User: What surface of this copper-binding protein does my minibinder cover?

Target: MHTPLRIAGLAASLLCAALPASARDLTKGRTDLPDLVLGDDQGNDYAVSAKDIEMEAGKAYRLRITAKGQKEYKFFAPEFFRGVWMNQIIVNHLEVHMAGPPHHLEFDDQGTMEVEFVTVRAGEFPWFVQGLESRGMTGRFIVK

Starting binder: SPSPRYYFREFLRALRELLESGSATEQDVFQLFLKYFDKLIDSEYYDEFYARAMAAMNYIRRRQ

Computed backbone of the complex, before any changes:
Amino acid sequence: MHTPLRIAGLAASLLCAALPASARDLTKGRTDLPDLVLGDDQGNDYAVSAKDIEMEAGKAYRLRITAKGQKEYKFFAPEFFRGVWMNQIIVNHLEVHMAGPPHHLEFDDQGTMEVEFVTVRAGEFPWFVQGLESRGMTGRFIVK
Amino acid sequence: SPSPRYYFREFLRALRELLESGSATEQDVFQLFLKYFDKLIDSEYYDEFYARAMAAMNYIRRRQ
Repeated sequence: MHTPLRIAGLAASLLCAALPASARDLTKGRTDLPDLVLGDDQGNDYAVSAKDIEMEAGKAYRLRITAKGQKEYKFFAPEFFRGVWMNQIIVNHLEVHMAGPPHHLEFDDQGTMEVEFVTVRAGEFPWFVQGLESRGMTGRFIVK
Repeated sequence: SPSPRYYFREFLRALRELLESGSATEQDVFQLFLKYFDKLIDSEYYDEFYARAMAAMNYIRRRQ
């Protein structure tokens, strides 16, 4: 495939053929986001490592969500999940390929779920741990 | 402008043609998803649109 359309075909209408960032292979170039950690190992089951997680639209990301606390954590972000291409979820190196976005992610024990996705919809989308919102377990995915 | 129903039908037609070609890649399915995303994201067809794109992606992965 000829890579640099911007170089070869700019005469008259080549700029119309400039490839958008979304033309790249969605399985490559994935950016690791900082881990989102629920609870801590110091006895604070309501700790969160970050509330706002910033991303760019049209980019491939990996987010590790880790439960360290002793509570059950039901992680919800339905508007975010529906607005991204959910490539797969990885638990203990096992790949889950879905037929749609997940409803929520549920941690009945300590562990990590890796969510691999491509951002599509720009906006600010709440995430929350159901039932623990009043304890401060909520935040935003910010897609610019 | 065309309705969300029209765009969903066009997506399904395009997806069928893509899969029947025998040469569709994951990138091809993803680009088709992007083409119709803005037309369908706020419509009653979105959940099925997403599911059909995902099913196509999973089908292609089995053949790889």

Expert: It covers the target's strand residues V84 to Q88 and V118, plus neighbouring loops and helices. Binder F30, F33, A53, M54 and M57 gather around target W85, while binder Y46, Y50, N58 and R61 hydrogen-bond to the target's backbone. All structures and binding outcomes here are computed rather than measured.

User: Where does A14→E + Q27→N land relative to the starting design?

Expert: Above it in the predictions, so this variant becomes the incumbent, the design that further swaps build on. Binder Q27 hydrogen-bonds to the backbone of target A23 and R24; the shorter N27 rests against target D25 instead. Position 14 has no steady target contact either way, and binder D42 loses its salt bridge to target R121. Neither swap can take the credit alone.

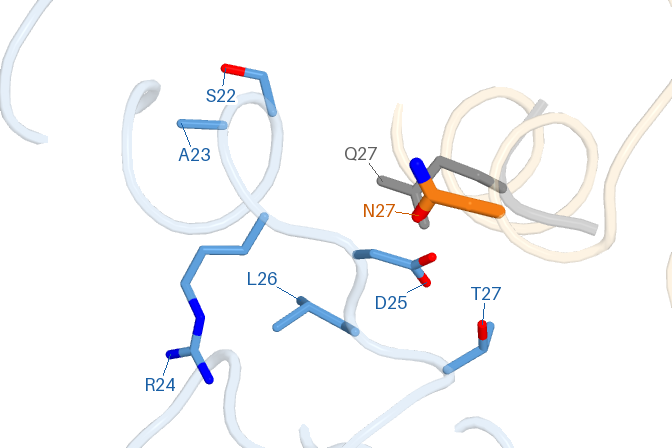
Q27→N near target S22 to T27, with the old side chain gray, the new one orange and target residues blue. These views use one predicted model apiece and draw its polar contacts as dashes; the discussion ignores those that don't recur across predictions.

User: Is E26→V + I41→L something I'd regret ordering?

Expert: Probably; predicted binding gets far worse. Binder V26 settles against target L26 and T27, where glutamate only grazes T27. In the binder's loop, L41 still touches target R121 and adds a backbone hydrogen bond to target R82. These contacts don't explain the drop.

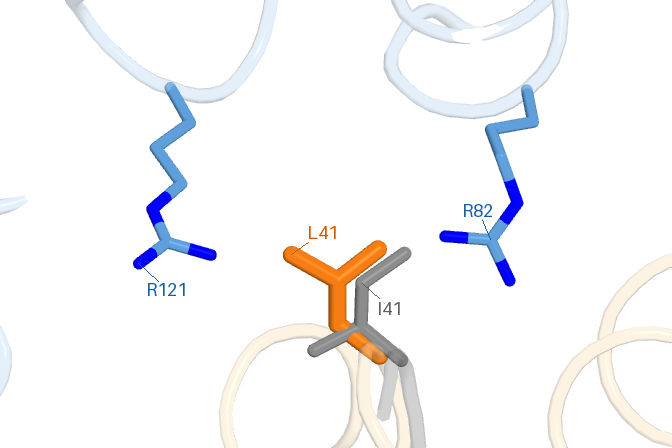
I41→L beside target R82 and R121.

User: Is M57→K a gain or a loss for binding?

Expert: A predicted gain, and it joins the incumbent. In the binder's third helix, lysine keeps methionine's contact with target W85 and adds hydrogen bonds to the backbone of target M86 and N87. Its carbon chain probably covers the ring while its amine reaches exposed carbonyls.

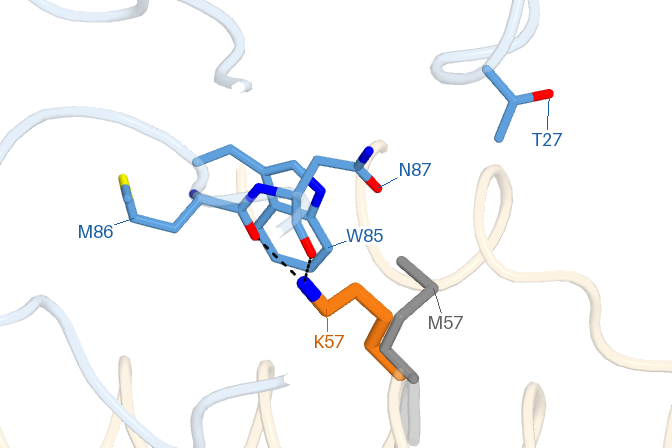
M57→K among target T27, W85, M86 and N87.

User: Is F8→S harmful or helpful to the complex?

Expert: Neither; it is modelled as roughly neutral, and the incumbent stays. This first-helix position makes no lasting target contact with either side chain.

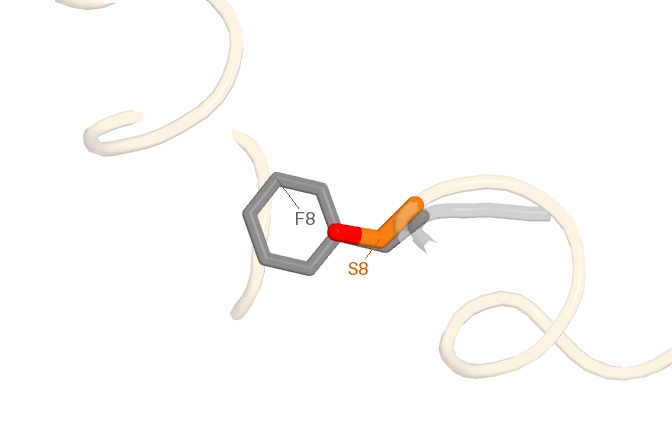
F8→S, with no target residue close enough to draw.

User: Does binding survive L34→K intact?

Expert: Yes, about intact in the prediction, though the swap isn't kept. Binder L34, in the second helix, leans on target V120, whereas lysine finds no steady partner. That hydrophobic contact appears dispensable.

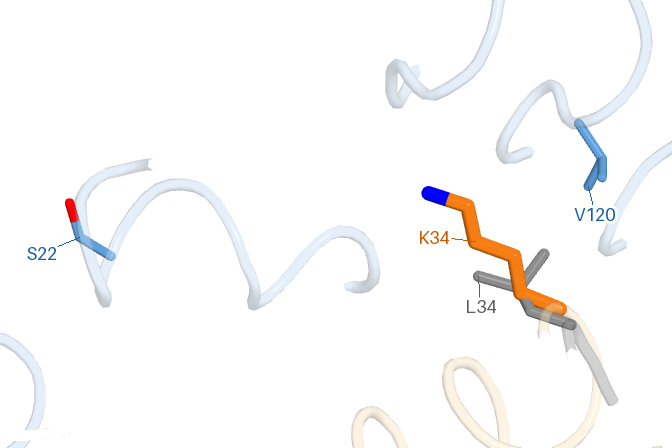
L34→K near target S22 and V120.

User: What does Y46→N do to the strength of the complex?

Expert: It is predicted to weaken it greatly. Binder Y46, in the third helix, lies against target R82 and hydrogen-bonds to its backbone. Asparagine hardly reaches that residue, suggesting that it is too short. A new salt bridge from binder D42 to target R82 doesn't compensate.

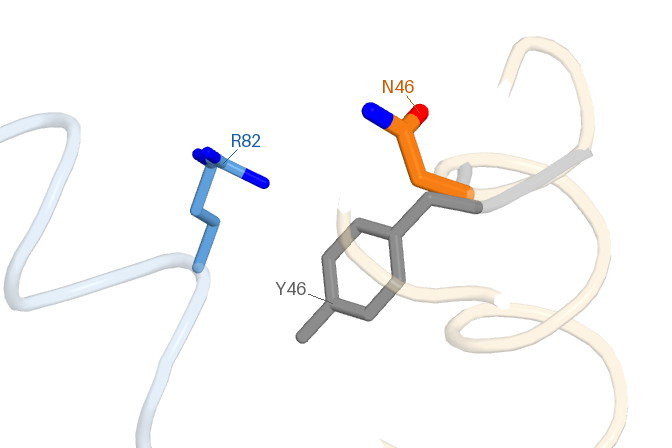
Y46→N beside target R82, with the old binder laid onto the new pose.

User: Where does Q31→M land relative to the incumbent?

Expert: On par, as computed, so Q31 stays. This second-helix glutamine only brushes target A23 and R24, and methionine holds no steady contact. Binder K57 and R61 lose some hydrogen bonds, perhaps offset by R61's new salt bridge to target E95.

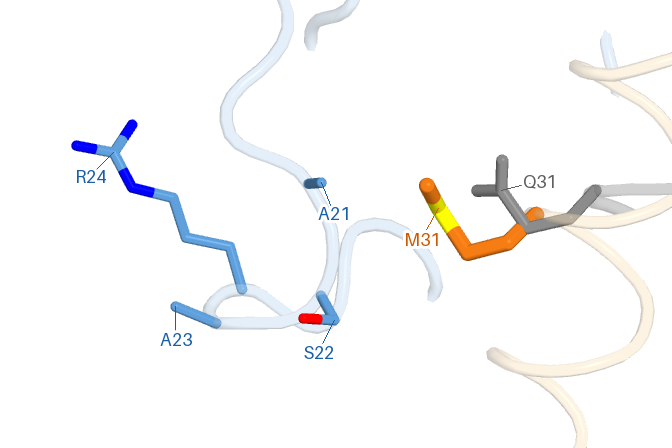
Q31→M near target A21 to R24.

User: Would I regret ordering R61→H?

Expert: Not really; expected binding is about unchanged, and the incumbent stands. Late in the third helix, histidine still sits against target H97 but gives up arginine's hydrogen bonds to target N87 and H97. Those bonds seem to add little.

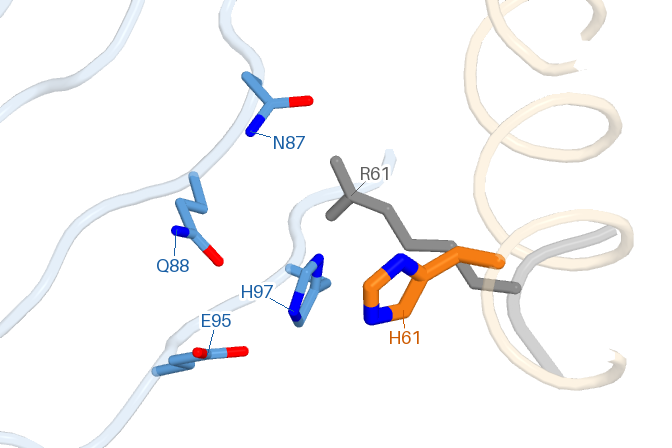
R61→H among target N87, Q88, E95 and H97.

User: Is Y50→D a gain or a loss, in your view?

Expert: Seemingly a large loss in predicted binding. Binder Y50, in the third helix, hydrogen-bonds to the backbone of target V84 and M86 and lies against target G100 and P101. The variant can't be placed reliably, so its contacts are unknown. A short, charged side chain plausibly suits this niche poorly.

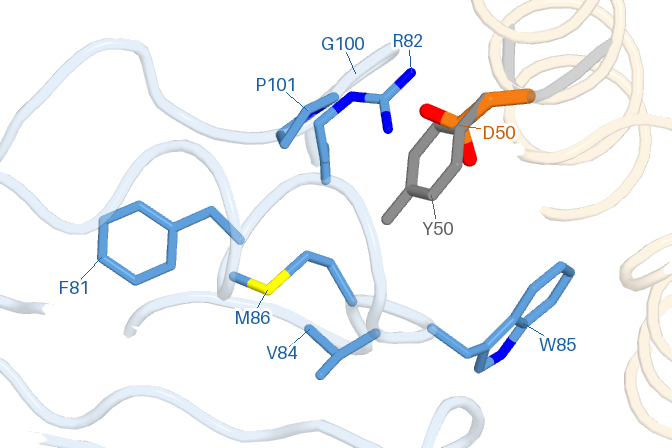
Y50→D laid onto the earlier design's pose, near target V84, M86, G100 and P101.

User: Does R61→K harm or help the complex?

Expert: Neither, by the prediction, so R61 remains. Like histidine, lysine touches target H97 without hydrogen-bonding to target N87, which again suggests a tolerant position.

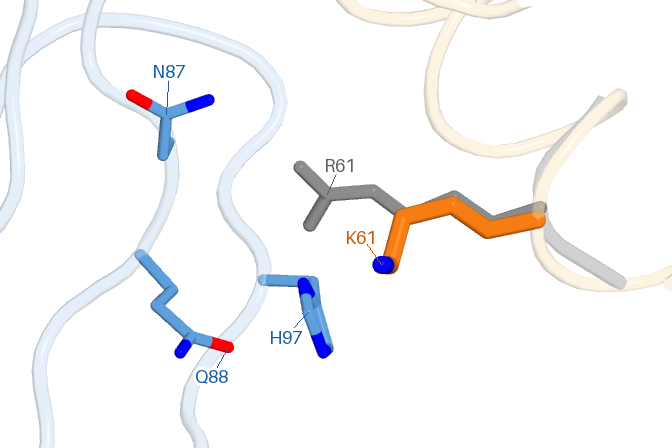
R61→K beside target N87, Q88 and H97.

User: Does binding survive E26→D + Y46→R intact?

Expert: No, modelled binding weakens sharply. Binder position 26 stays at the fringe, skimming target T27. Binder R46 still meets target R82, but loses tyrosine's backbone hydrogen bond and brings two positive charges together. That is the likelier cause, though the swaps aren't separated.

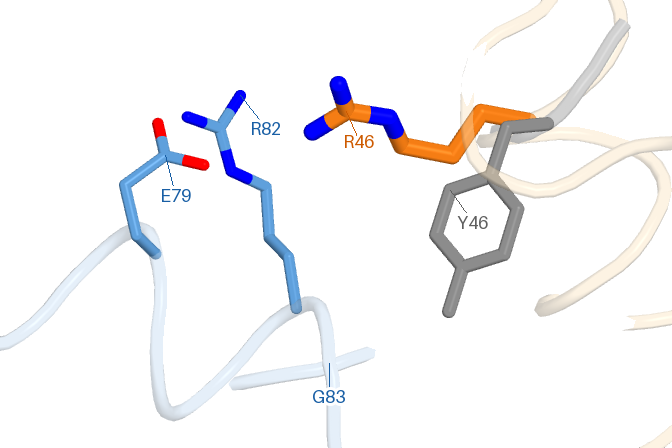
Y46→R near target E79, R82 and G83.

User: What does Y50→R + A51→I do to the complex's strength?

Expert: It weakens it severely in the prediction. Binder R50 hydrogen-bonds to the backbone of target F81, R82, V84 and A99, and binder I51 presses on target A99 more than alanine does. However, tyrosine's contacts with target M86 and G100 disappear. Extra hydrogen bonds may not replace the ring's fit, although I51 could share the blame.

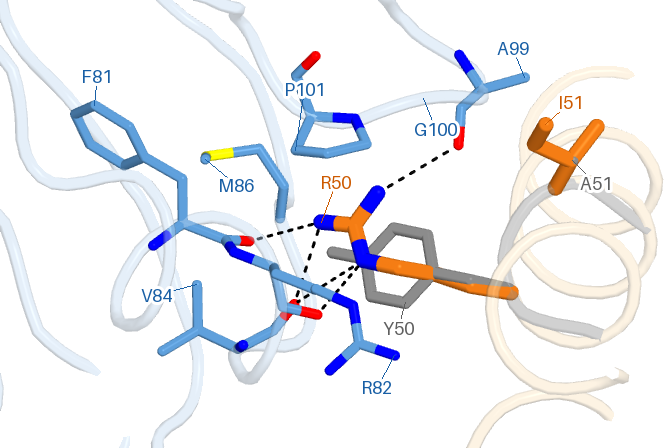
Y50→R + A51→I near target F81, R82, V84, A99 and P101, with the old binder laid onto the new pose.

User: Where does F33→I land against the incumbent?

Expert: Far below it, as modelled. Both side chains reach target W85 from the second helix, but with isoleucine the binder shifts. Binder F37 loses target R121, and binder Y50 loses its hydrogen bond to target V84. A flat aromatic ring may seat the helices in a way that a branched side chain can't.

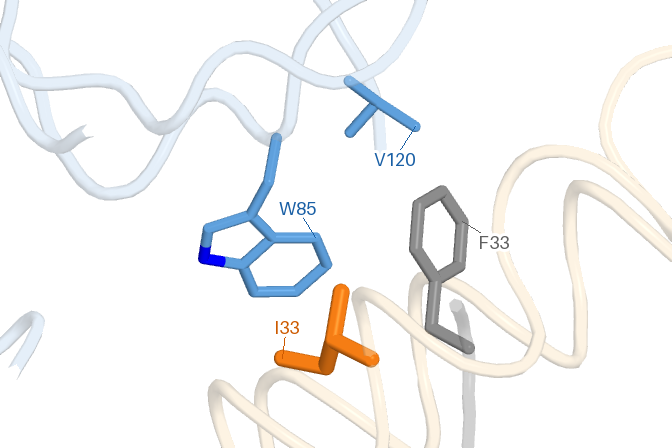
F33→I beside target W85 and V120.

User: Is Y50→F an order I'd regret?

Expert: Probably; computed binding is much worse. The ring still lies against target G100 and P101, but without the hydroxyl, the hydrogen bonds to target V84 and M86 vanish. Binder K57 and R61 also lose bonds, but the same losses are tolerated with Q31→M, which points to the hydroxyl as the cause.

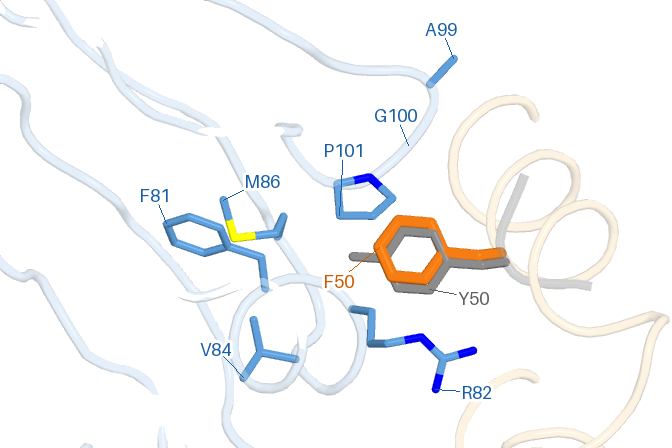
Y50→F among target V84, M86, G100 and P101.

User: Would you call F33→Y a gain or a loss?

Expert: Seemingly neither; a predicted wash, so F33 stays. Tyrosine keeps the contact with target W85, though binder N27 leaves target D25. This supports the idea that position 33 needs an aromatic ring.

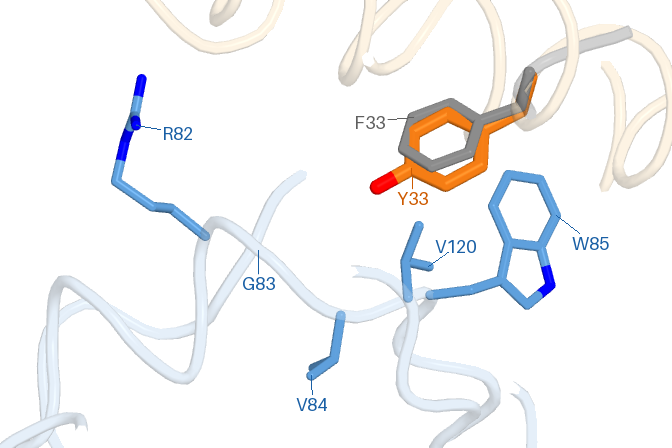
F33→Y near target R82 to W85 and V120.

User: Is F33→I + F37→W harmful or helpful?

Expert: Very harmful to predicted binding. In the second helix, W37 keeps phenylalanine's contacts with target G83, V120 and R121 and adds target V84, while binder I33 still touches target W85. Since F33→I alone does great damage, tryptophan fails to rescue it, but its own effect is unclear.

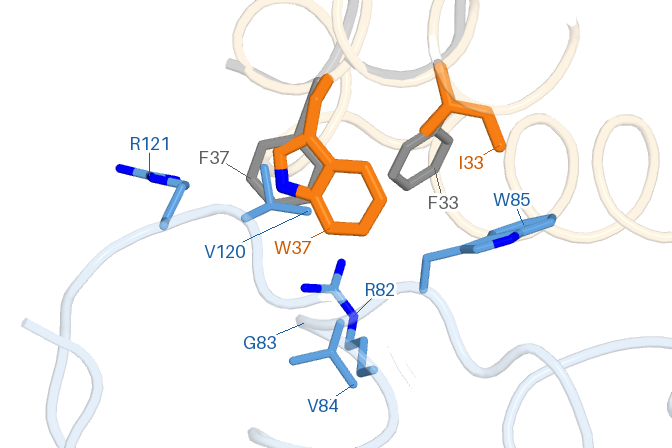
F33→I + F37→W near target G83, V84, W85, V120 and R121.

User: Does binding come through Y50→A intact?

Expert: No, it is expected to weaken drastically. Alanine keeps no steady target contact, presumably being too small to reach either the backbone that tyrosine bonds to or target G100 and P101.

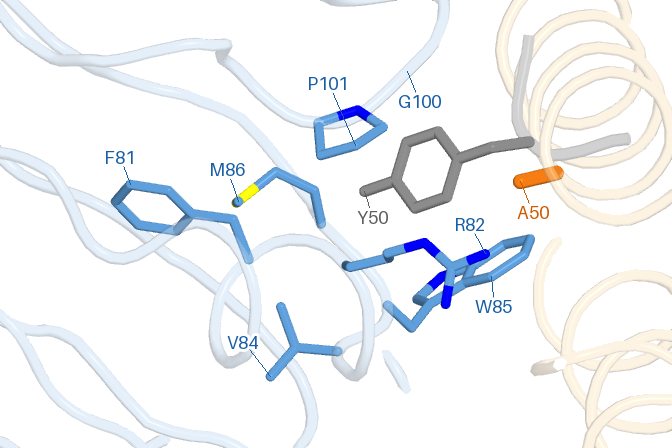
Y50→A near target V84, M86, G100 and P101.

User: What does M54→Q do to the strength of the complex?

Expert: It strengthens it in the prediction, and the swap is kept. In the third helix, glutamine preserves methionine's contacts with target W85 and A99 and adds a hydrogen bond to the backbone of target M86. As at position 57, similar reach with a polar tip seems to suit this strand.

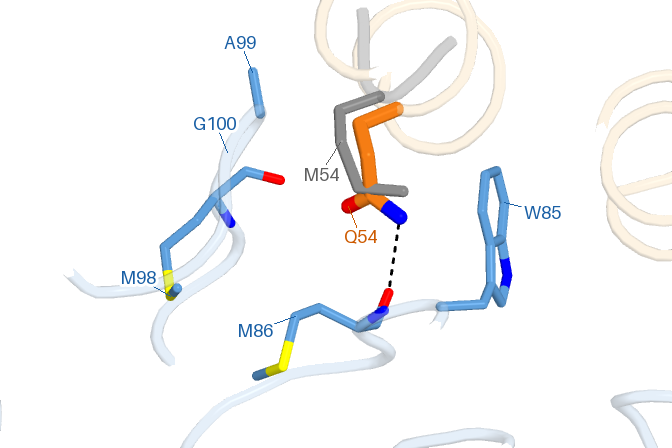
M54→Q among target W85, M86, M98, A99 and G100.

User: Which design is best overall?

Expert: The one carrying A14→E + Q27→N + M54→Q + K57→K. Its predicted binding is far better than the starting design's, and its interface is modelled with confidence.

Final binder: SPSPRYYFREFLRELRELLESGSATENDVFQLFLKYFDKLIDSEYYDEFYARAQAAKNYIRRRQ

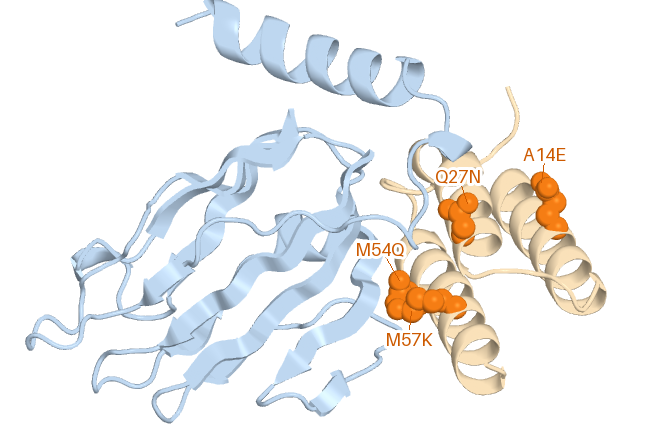
The final complex, with the target pale blue, the binder pale orange and side chains that differ from the start as orange spheres.

User: What does this target want from a binder?

Expert: The predictions favor nonpolar cover for target W85, combined with hydrogen bonds to the nearby backbone. On the binder, they favor tyrosine at 50, for both ring and hydroxyl; tyrosine at 46, against target R82; and phenylalanine or tyrosine at 33. Glutamine at 54 and lysine at 57 supply long side chains that touch target W85 and end in hydrogen-bond donors. Binder F30 and F37 add hydrophobic contact, though neither is tested alone, while positions 8, 31, 34 and 61 tolerate the swaps tried.

The predictions argue against replacing binder Y50, even with phenylalanine, against a short or positively charged side chain at 46, and against isoleucine at 33. They also disfavor E26→V + I41→L, a reminder that added contacts alone don't ensure better predicted binding.